# A nanobody against a ketosteroid isomerase-related protein from Streptococcus

Target sequence: MGMIEMTVDYKELVAQSYQAMAEGRIADFKAYFADQLVWKEAEGFPYGGVYHGIDAVVDHVHSRLGSEWMDYQATPKAYFVSENQVVVHGQYSGTYKKTNKFFRADFAHFYRFDEAGKVVNFIQVVDSALVQAAMTL

Starting nanobody, numbered sequentially along the chain: QVQLVESGGGLVQAGGSLRLSCAASGSIGGRLIFGWYRQAPGKQRDFLAVILNEAYTRYADSVKGRFTISRDNAKNTAYLQMNSLKVEDTAVYYCAARRLRRPDDIYWGQGTQVTVSS

Here is the predicted structure of the unmutated complex.
């Protein structure tokens, strides 16, 4: 009984991070990530690349998703936990403002936590063809 | 081995507040998860709160909104701020700690008595 309450629920941490971003609570969202975070956005995604630190991610990815897309959402569907790693299967959706085209694409997010209980590595995998099609007239 | 020493217990009137401290020492190694439990006479030891970091805290429903767990990582110390105390909060309060990595056992303090008088 006592050991269960003293066990870190990595799924809960990841789920709460999605909730924080969905609700626009940016400072709360940033608190889940380590200072030395390495975040890999899929190369075929419009904001693809490797970012260091959560401020860079918010500035170059989330801010642009907010300004260039209408109703952009990341909807988690299933969580898979192994030790200090979490894999999330979910779905993106949104409408690109310049084309007014809607898309829906499955994603996988890979989280690894450090010794302080913060996300230190993140990898996004997504069907980039679907995202790029929405951005193309 | 990790040693835990609680402090801050005592006698307080109902409606009052107390702040408990739990200092960890010894071979800590990595990040500790801190928890607070209590045990009233003739009852089981009950979970109250747990903290890993600023983004991960959990509370028992019975104390949510009245108790706040916090920590000072530089001092390896956890705190329990207890507000709006009731007579039924009377118990021995125990600090618990567990390693984030390799969580074999929970380390326990010796306990500190909290008595809430009407």
């Amino acid at each position: 009984m006592g050991m269960i309450e003293m066990t870190v629920d990595y799924k809960e941490l990841v789920a709460q991070s999605y909730q924080a971003m969905a609700e626009g609570r940016i400072a709360d969202f940033k608190a889940y990530f380590a200072d030395q975070l390495v975040w890999k956005e899929a190369e075929g995604f419009p904001y693809g690349g490797v970012y260091h630190g959560i401020d860079a991610v918010v500035d170059h990815v989330h801010s642009r998703l907010g300004s260039e897309w209408m109703d952009y959402q990341a909807t988690p569907k299933a969580y898979f936990v192994s030790e200090n790693q979490v894999v999330v299967h979910g779905q993106y959706s949104g409408t690109y403002k310049k084309t007014n085209k809607f898309f829906r694409a499955d994603f996988a997010h890979f989280y690894r936590f450090d010794e302080a209980g913060k996300v230190v590595n993140f990898i996004q995998v997504v069907d980039s063809a679907l995202v790029q099609a929405a951005m193309t007239l | 081995q990790v040693q835990l020493v609680e402090s801050g217990g005592g006698l307080v009137q109902a409606g009052g507040s107390l702040r408990l401290s739990c200092a960890a020492s010894g071979s800590i190694g990595g990040r500790l998860i801190f928890g607070w439990y209590r045990q009233a006479p003739g009852k089981q030891r009950d979970f109250l709160a747990v903290i890993l970091n600023e983004a991960y805290t959990r509370y028992a429903d019975s104390v949510k909104g009245r108790f706040t767990i916090s920590r000072d990582n530089a001092k390896n110390t956890a705190y329990l701020q207890m507000n709006s105390l009731k007579v039924e909060d009377t118990a021995v309060y125990y600090c618990a700690a567990r390693r984030l990595r390799r969580p074999d056992d929970i380390y326990w303090g010796q306990g500190t008595q909290v008595t809430v008088s009407s």

All structures and binding outcomes here are predictions from modeled interfaces, not measurements.

## Around the target's Met6 and Val8

Q: Does p.Ile33Val in CDR1 make the nanobody bind the target better?

A: Yes, predicted binding goes up, and this mutant becomes the best design so far. Ile33 rests against the target's Met6 and Val8, whereas valine, one carbon smaller, only grazes them. Lighter contact does not itself explain the gain, though it may relieve crowding.

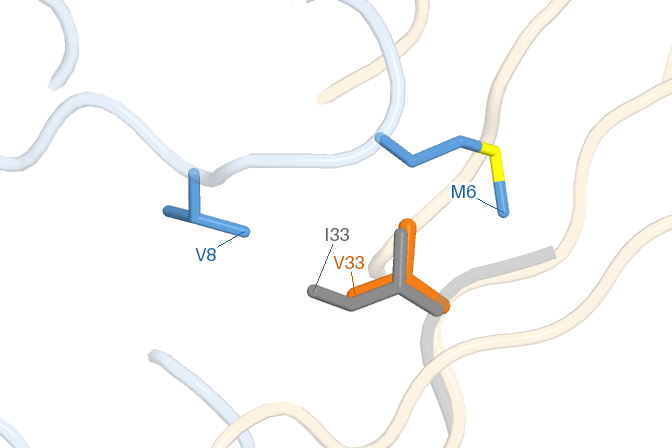
Close-up of p.Ile33Val with target Met6 and Val8, showing the old side chain in gray, the new in orange and target residues in blue. Only one of the repeated predictions is pictured each time, with dashes for its possible hydrogen bonds; some don't hold up in repeat predictions, and the text doesn't count them.

Q: If the binder carried p.Ala55Gly and p.Tyr56Asp in CDR2, would its binding get stronger?

A: No, it is predicted to weaken greatly, so neither is kept. Ala55 lies against the target's Ala31 and Tyr32, and Tyr56 covers its Val8 and Leu13. The mutant cannot be placed reliably. Both substitutions remove nonpolar surface, and aspartate may also repel the target's Asp9.

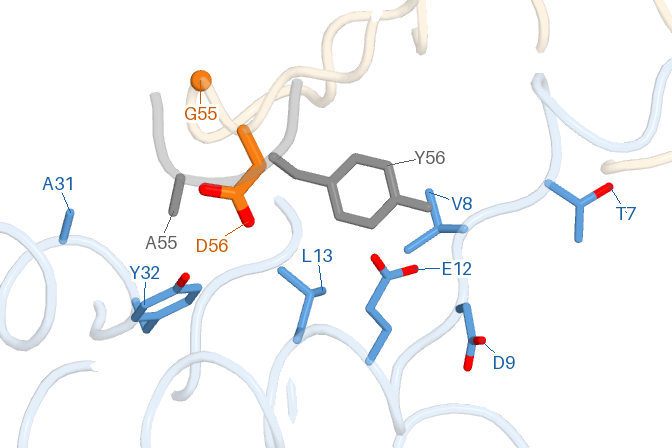
p.Ala55Gly and p.Tyr56Asp laid onto the earlier pose, with target Val8, Asp9, Leu13, Ala31 and Tyr32.

Q: Is binding lost with p.Val33Ala in CDR1 and p.Leu52Arg in CDR2?

A: Yes, predicted binding declines steeply, and the pair is dropped. Val33 skims the target's Met6 and Val8, and Leu52 leans on that same valine. With no dependable model of the mutant, either could be responsible: alanine may leave a gap, and arginine brings charge to a hydrophobic contact.

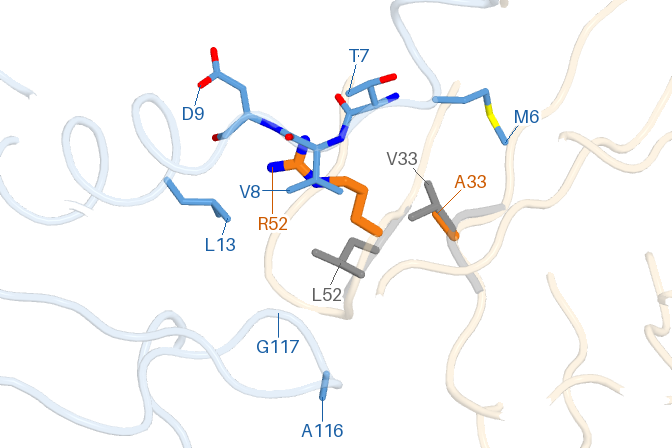
p.Val33Ala and p.Leu52Arg laid onto the earlier pose, with target Met6 and Val8.

## The target's Ala31 and Tyr32

Q: Will the target be bound less tightly after p.Ala55Val in CDR2?

A: No, more tightly in the model, and the substitution is carried forward. Like alanine, valine meets the target's helical Ala31 and Tyr32, and its extra methyl groups probably fill the space better. The binder's Tyr56 also gains contact with target Asp9, and its Arg58 with target Glu12.

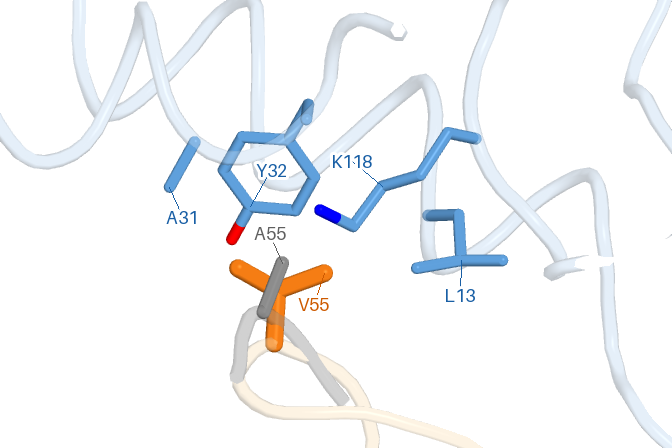
p.Ala55Val with target Leu13, Ala31, Tyr32 and Lys118.

## The target loop around Glu115

Q: Is p.Arg101Phe in CDR3 predicted to strengthen or weaken binding?

A: Neither; predicted binding stays about the same, and Arg101 remains. Arginine forms a salt bridge with the target's Glu115, while phenylalanine spreads across its Asn84, Asp114 and Glu115. Broader packing seems to offset the lost charge pair. The binder's Arg58 also loses touch with target Glu12.

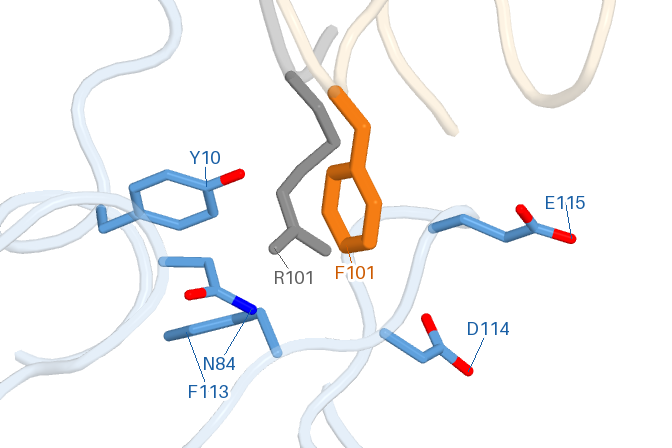
p.Arg101Phe with target Asn84, Asp114 and Glu115.

Q: Does p.Leu100Tyr in CDR3 improve binding?

A: No, the mutant is predicted to bind far worse and is discarded. Leu100 fits against the target's Val8 and Glu115, but tyrosine yields no trustworthy binding arrangement. Its large, rigid ring may be too bulky for this spot.

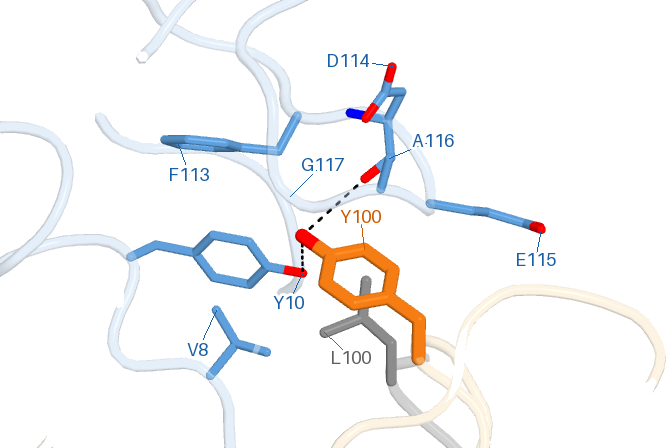
p.Leu100Tyr with target Val8, Tyr10 and Glu115.

Q: With p.Arg31Pro in CDR1, plus p.Leu100Pro and p.Ile106Val in CDR3, would binding get stronger?

A: Yes, it is expected to, and all three join the best design so far. Pro31 keeps arginine's contact with target Ala116 and adds Glu115. Pro100 only brushes the target's Val8, Tyr10 and Glu115, while Val106 retains target Met3 but gives up Met6.

Elsewhere, the binder's Val33 settles onto target Met6, its Leu52 reaches target Ala116, and its Tyr56 hydrogen-bonds to the backbone of target Thr7. The prolines may stiffen the loops helpfully, but no single substitution can be credited.

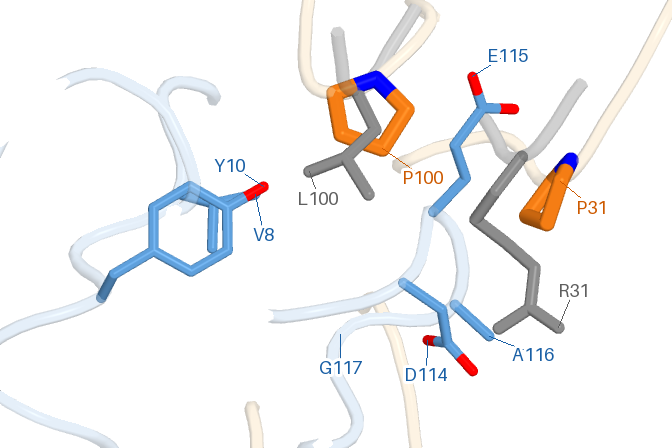
p.Arg31Pro and p.Leu100Pro with target Val8, Tyr10, Glu115 and Ala116.

## The target stretch from Met6 to Leu13

Q: Is binding lost with p.Pro31Ile and p.Phe34Gly in CDR1, plus p.Tyr56Ser in CDR2?

A: Yes, predicted binding falls sharply, and none is retained. Ile31 keeps target Ala116 but loses Glu115, and position 34 hardly reaches target Met6 either way. Serine gives up tyrosine's packing on the target's Val8 and Asp9 and its hydrogen bonds to the Thr7 and Asp9 backbone, merely skimming Leu13. The binder's Arg98 also loses its bond to target Thr7. Losing tyrosine is a plausible cause, though glycine could also destabilize the nanobody.

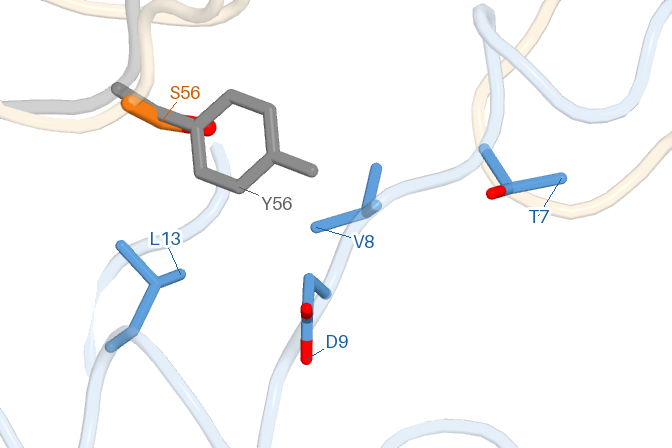
p.Tyr56Ser with target Thr7, Val8, Asp9 and Leu13.

Q: Will the target be held less tightly after p.Glu54Gln and p.Tyr56Leu in CDR2?

A: Yes, much less tightly by prediction, so both are set aside. Neutral glutamine forfeits the salt bridge to target Lys118. Leucine still covers the target's Val8 and Leu13 but lacks tyrosine's backbone hydrogen bonds. The binder's Arg58 gains a bond to the backbone of target Thr7 as Arg98 loses its bond to that residue. Nonpolar contact apparently cannot make up for the combined polar losses.

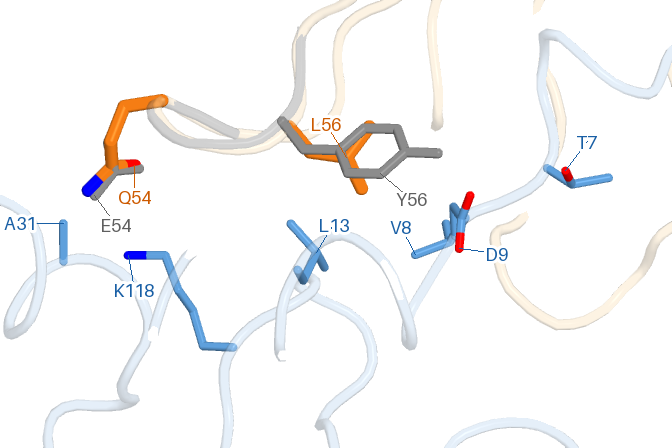
p.Glu54Gln and p.Tyr56Leu with target Val8, Asp9, Leu13 and Lys118.

Q: Is p.Gly35Ser in CDR1 predicted to strengthen or weaken binding?

A: It is predicted to weaken it greatly, so glycine stays. Gly35 lies just within reach of target Met6, and the serine mutant has no reliable placement. So faint a contact explains little, but even a small side chain might crowd the methionine.

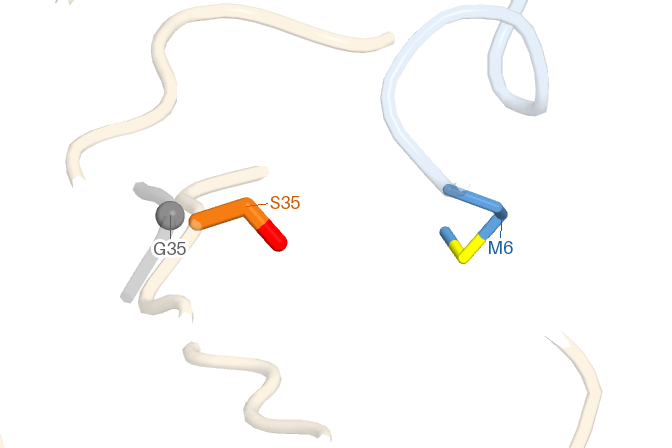
p.Gly35Ser with target Met6.

## The target backbone at Ala116 and Gly117

Q: Does p.Asn53Ile in CDR2 make the binder bind better?

A: No, modeled binding is far worse, and Asn53 stays. Asparagine hydrogen-bonds to the backbone of the target's Ala116 and Gly117. Isoleucine has no polar side-chain group and instead lies against the target's Leu13, Tyr32 and Lys118.

The binder's Val55 newly meets target Asp28 and its Tyr56 meets target Glu12, but Tyr56 loses the target's Val8 and Thr7, and Leu52 loses target Ala116. Asparagine probably holds the whole loop in position.

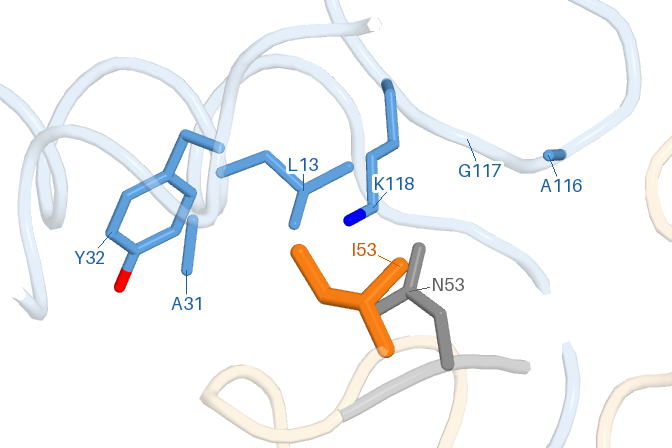
p.Asn53Ile with target Leu13, Tyr32, Ala116, Gly117 and Lys118.

## The nonpolar patch and its acidic neighbors

Q: If the binder carried p.Pro31Ile and p.Val33Ala in CDR1, plus p.Arg98Ala in CDR3, would binding strengthen?

A: No, a large drop is predicted, and the mutant is dropped. Pro31 contacts the target's Glu115 and Ala116, Val33 and Arg98 both press on its Met6, and Arg98 hydrogen-bonds to its Thr7. The mutant's position is uncertain, but the alanines would plausibly leave the methionine poorly covered.

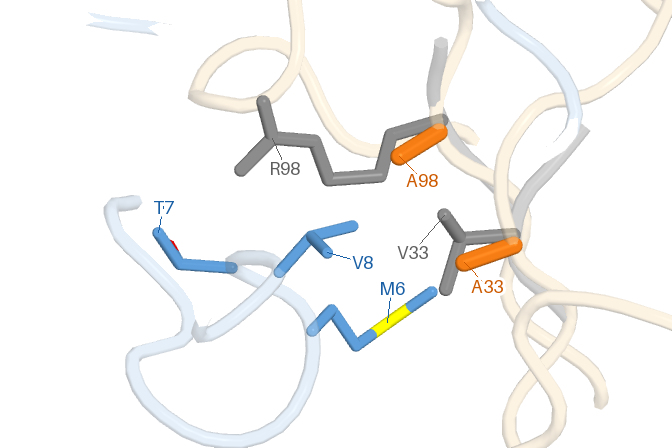
p.Val33Ala and p.Arg98Ala laid onto the earlier pose, with target Met6, Thr7 and Val8.

Q: Is binding lost with p.Leu52Glu and p.Tyr56Gln in CDR2, plus p.Pro100Leu in CDR3?

A: Yes, computed binding declines severely, so none is adopted. No convincing complex emerges. Leu52 and Tyr56 both cover target Val8, which glutamate and glutamine probably suit poorly. Replacing the lightly touching Pro100 is a weaker suspect, since earlier designs accommodate leucine there.

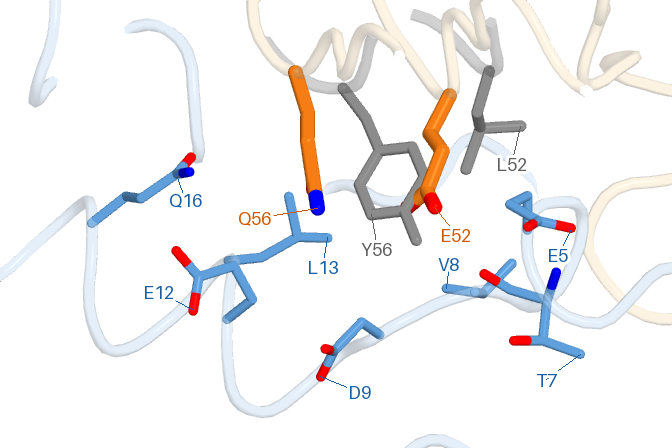
p.Leu52Glu and p.Tyr56Gln with target Val8, Asp9 and Leu13.

Q: Will the target be bound less tightly after p.Arg58Lys in CDR2 and p.Arg101Phe in CDR3?

A: No, more tightly in the prediction, making this the best design so far. Arg58 only skirts the target's Asp9 and Glu12, whereas lysine forms salt bridges with them. Phe101 contacts the target's Asn84, Asp114 and Glu115, and the binder's Arg99 takes over the salt bridge to Glu115. Phe101 alone makes little difference in an earlier design, which points toward lysine or the combination without settling it.

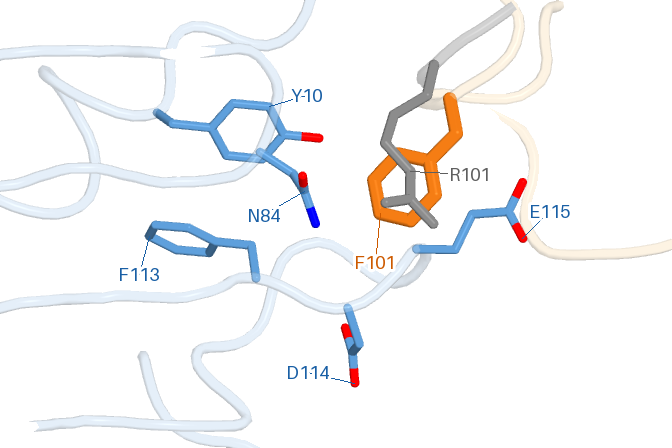
p.Arg101Phe with target Asn84, Asp114 and Glu115.

Q: Is the mutant with p.Pro31Leu in CDR1, plus p.Leu52Ile and p.Asn53Asp in CDR2, predicted to bind more strongly or more weakly?

A: It is predicted to bind much more weakly and is not kept. Pro31 and Leu52 both touch target Ala116, while Asn53 bonds to the backbone there and at Gly117. The mutant cannot be positioned with confidence. Aspartate lacks asparagine's side-chain hydrogen-bond donor, and either of the other substitutions could disturb the packing.

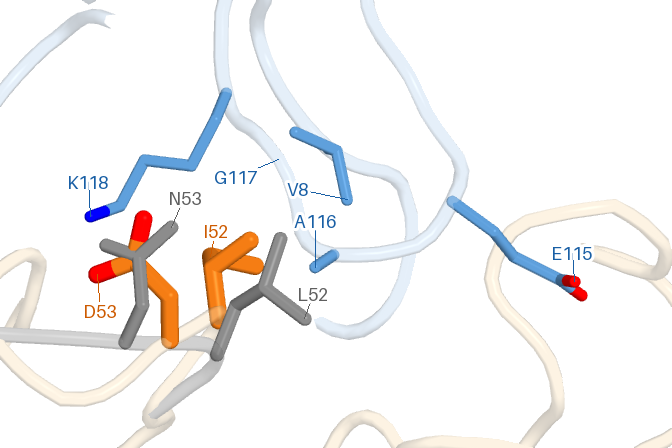
p.Leu52Ile and p.Asn53Asp laid onto the earlier pose, with target Val8, Ala116, Gly117 and Lys118.

Q: Does p.Phe34Arg in CDR1 improve binding?

A: No, predicted binding stays about the same, and Phe34 remains. Both residues make only marginal contact with target Met6, suggesting that this side chain contributes little directly. The binder's Arg99 loses its salt bridge to target Glu115 without evident cost.

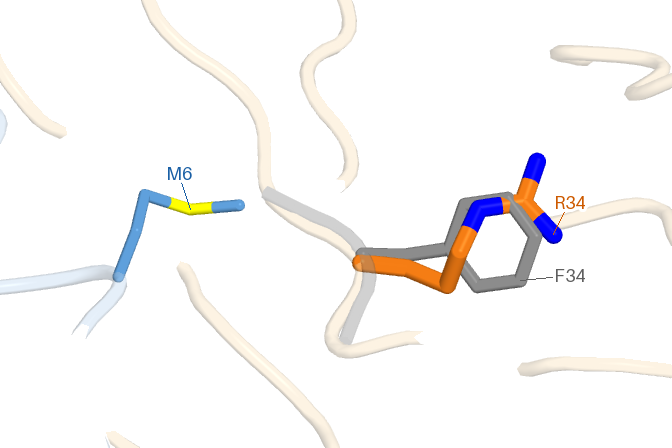
p.Phe34Arg with target Met6.

Q: If the binder carried p.Lys58Tyr in CDR2, would its binding get stronger?

A: No, it is predicted to weaken greatly, so lysine stays. Uncharged tyrosine loses the salt bridges to the target's Asp9 and Glu12 and finds no stable contact instead. The binder's Val50 gains target Met6, but its Arg98 and Arg99 lose their polar links to target Thr7 and Glu115. This acidic patch appears to favor a positive partner.

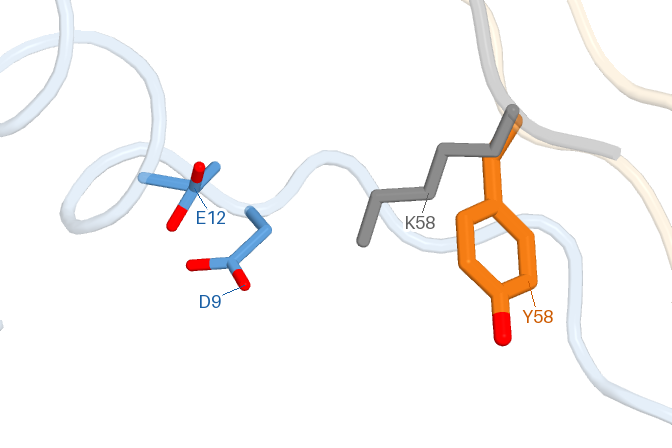
p.Lys58Tyr with target Asp9 and Glu12.

## What the target favors

The best design overall carries p.Arg31Pro, p.Ile33Val, p.Ala55Val, p.Arg58Lys, p.Leu100Pro, p.Arg101Phe and p.Ile106Val. It is predicted to bind far better than the starting nanobody, with a confidently modeled interface.

Final sequence: QVQLVESGGGLVQAGGSLRLSCAASGSIGGPLVFGWYRQAPGKQRDFLAVILNEVYTKYADSVKGRFTISRDNAKNTAYLQMNSLKVEDTAVYYCAARRPFRPDDVYWGQGTQVTVSS

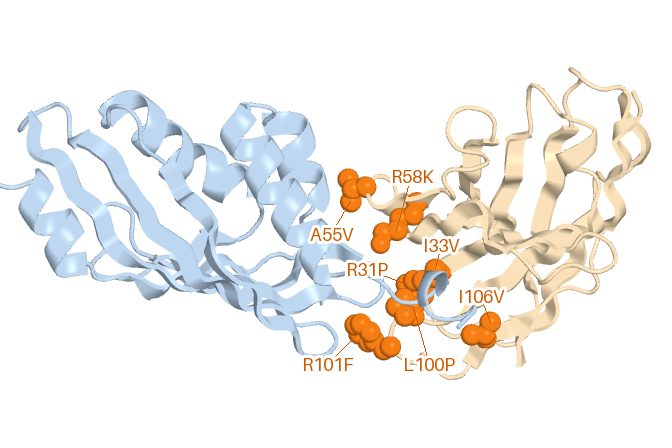
The final complex, with the target pale blue, the binder pale orange and side chains that differ from the start as orange spheres.

The predictions favor close-fitting nonpolar cover for the target's Met6 and Val8, supplied by the binder's Val33, Tyr37, Leu52, Tyr56, Ala96 and Arg98. They prefer valine to alanine at binder position 55, against target Ala31 and Tyr32.

They also favor well-placed polar groups: binder Asn53 for the backbone of target Ala116 and Gly117, and binder Tyr56 for that of target Thr7 and Asp9. Complementary charges border these contacts, with binder Lys58 facing target Asp9 and Glu12, and binder Glu54 facing target Lys118. Near target Glu115, the binder's prolines at 31 and 100 belong to a favorable combination, while position 101 accepts arginine or phenylalanine.

The predictions argue against serine at binder position 35, isoleucine at 53, and tyrosine at 58 or 100. They also disfavor replacing Tyr56, putting charge at 52, or trimming 33 and 98 to alanine, although those substitutions appear only alongside others.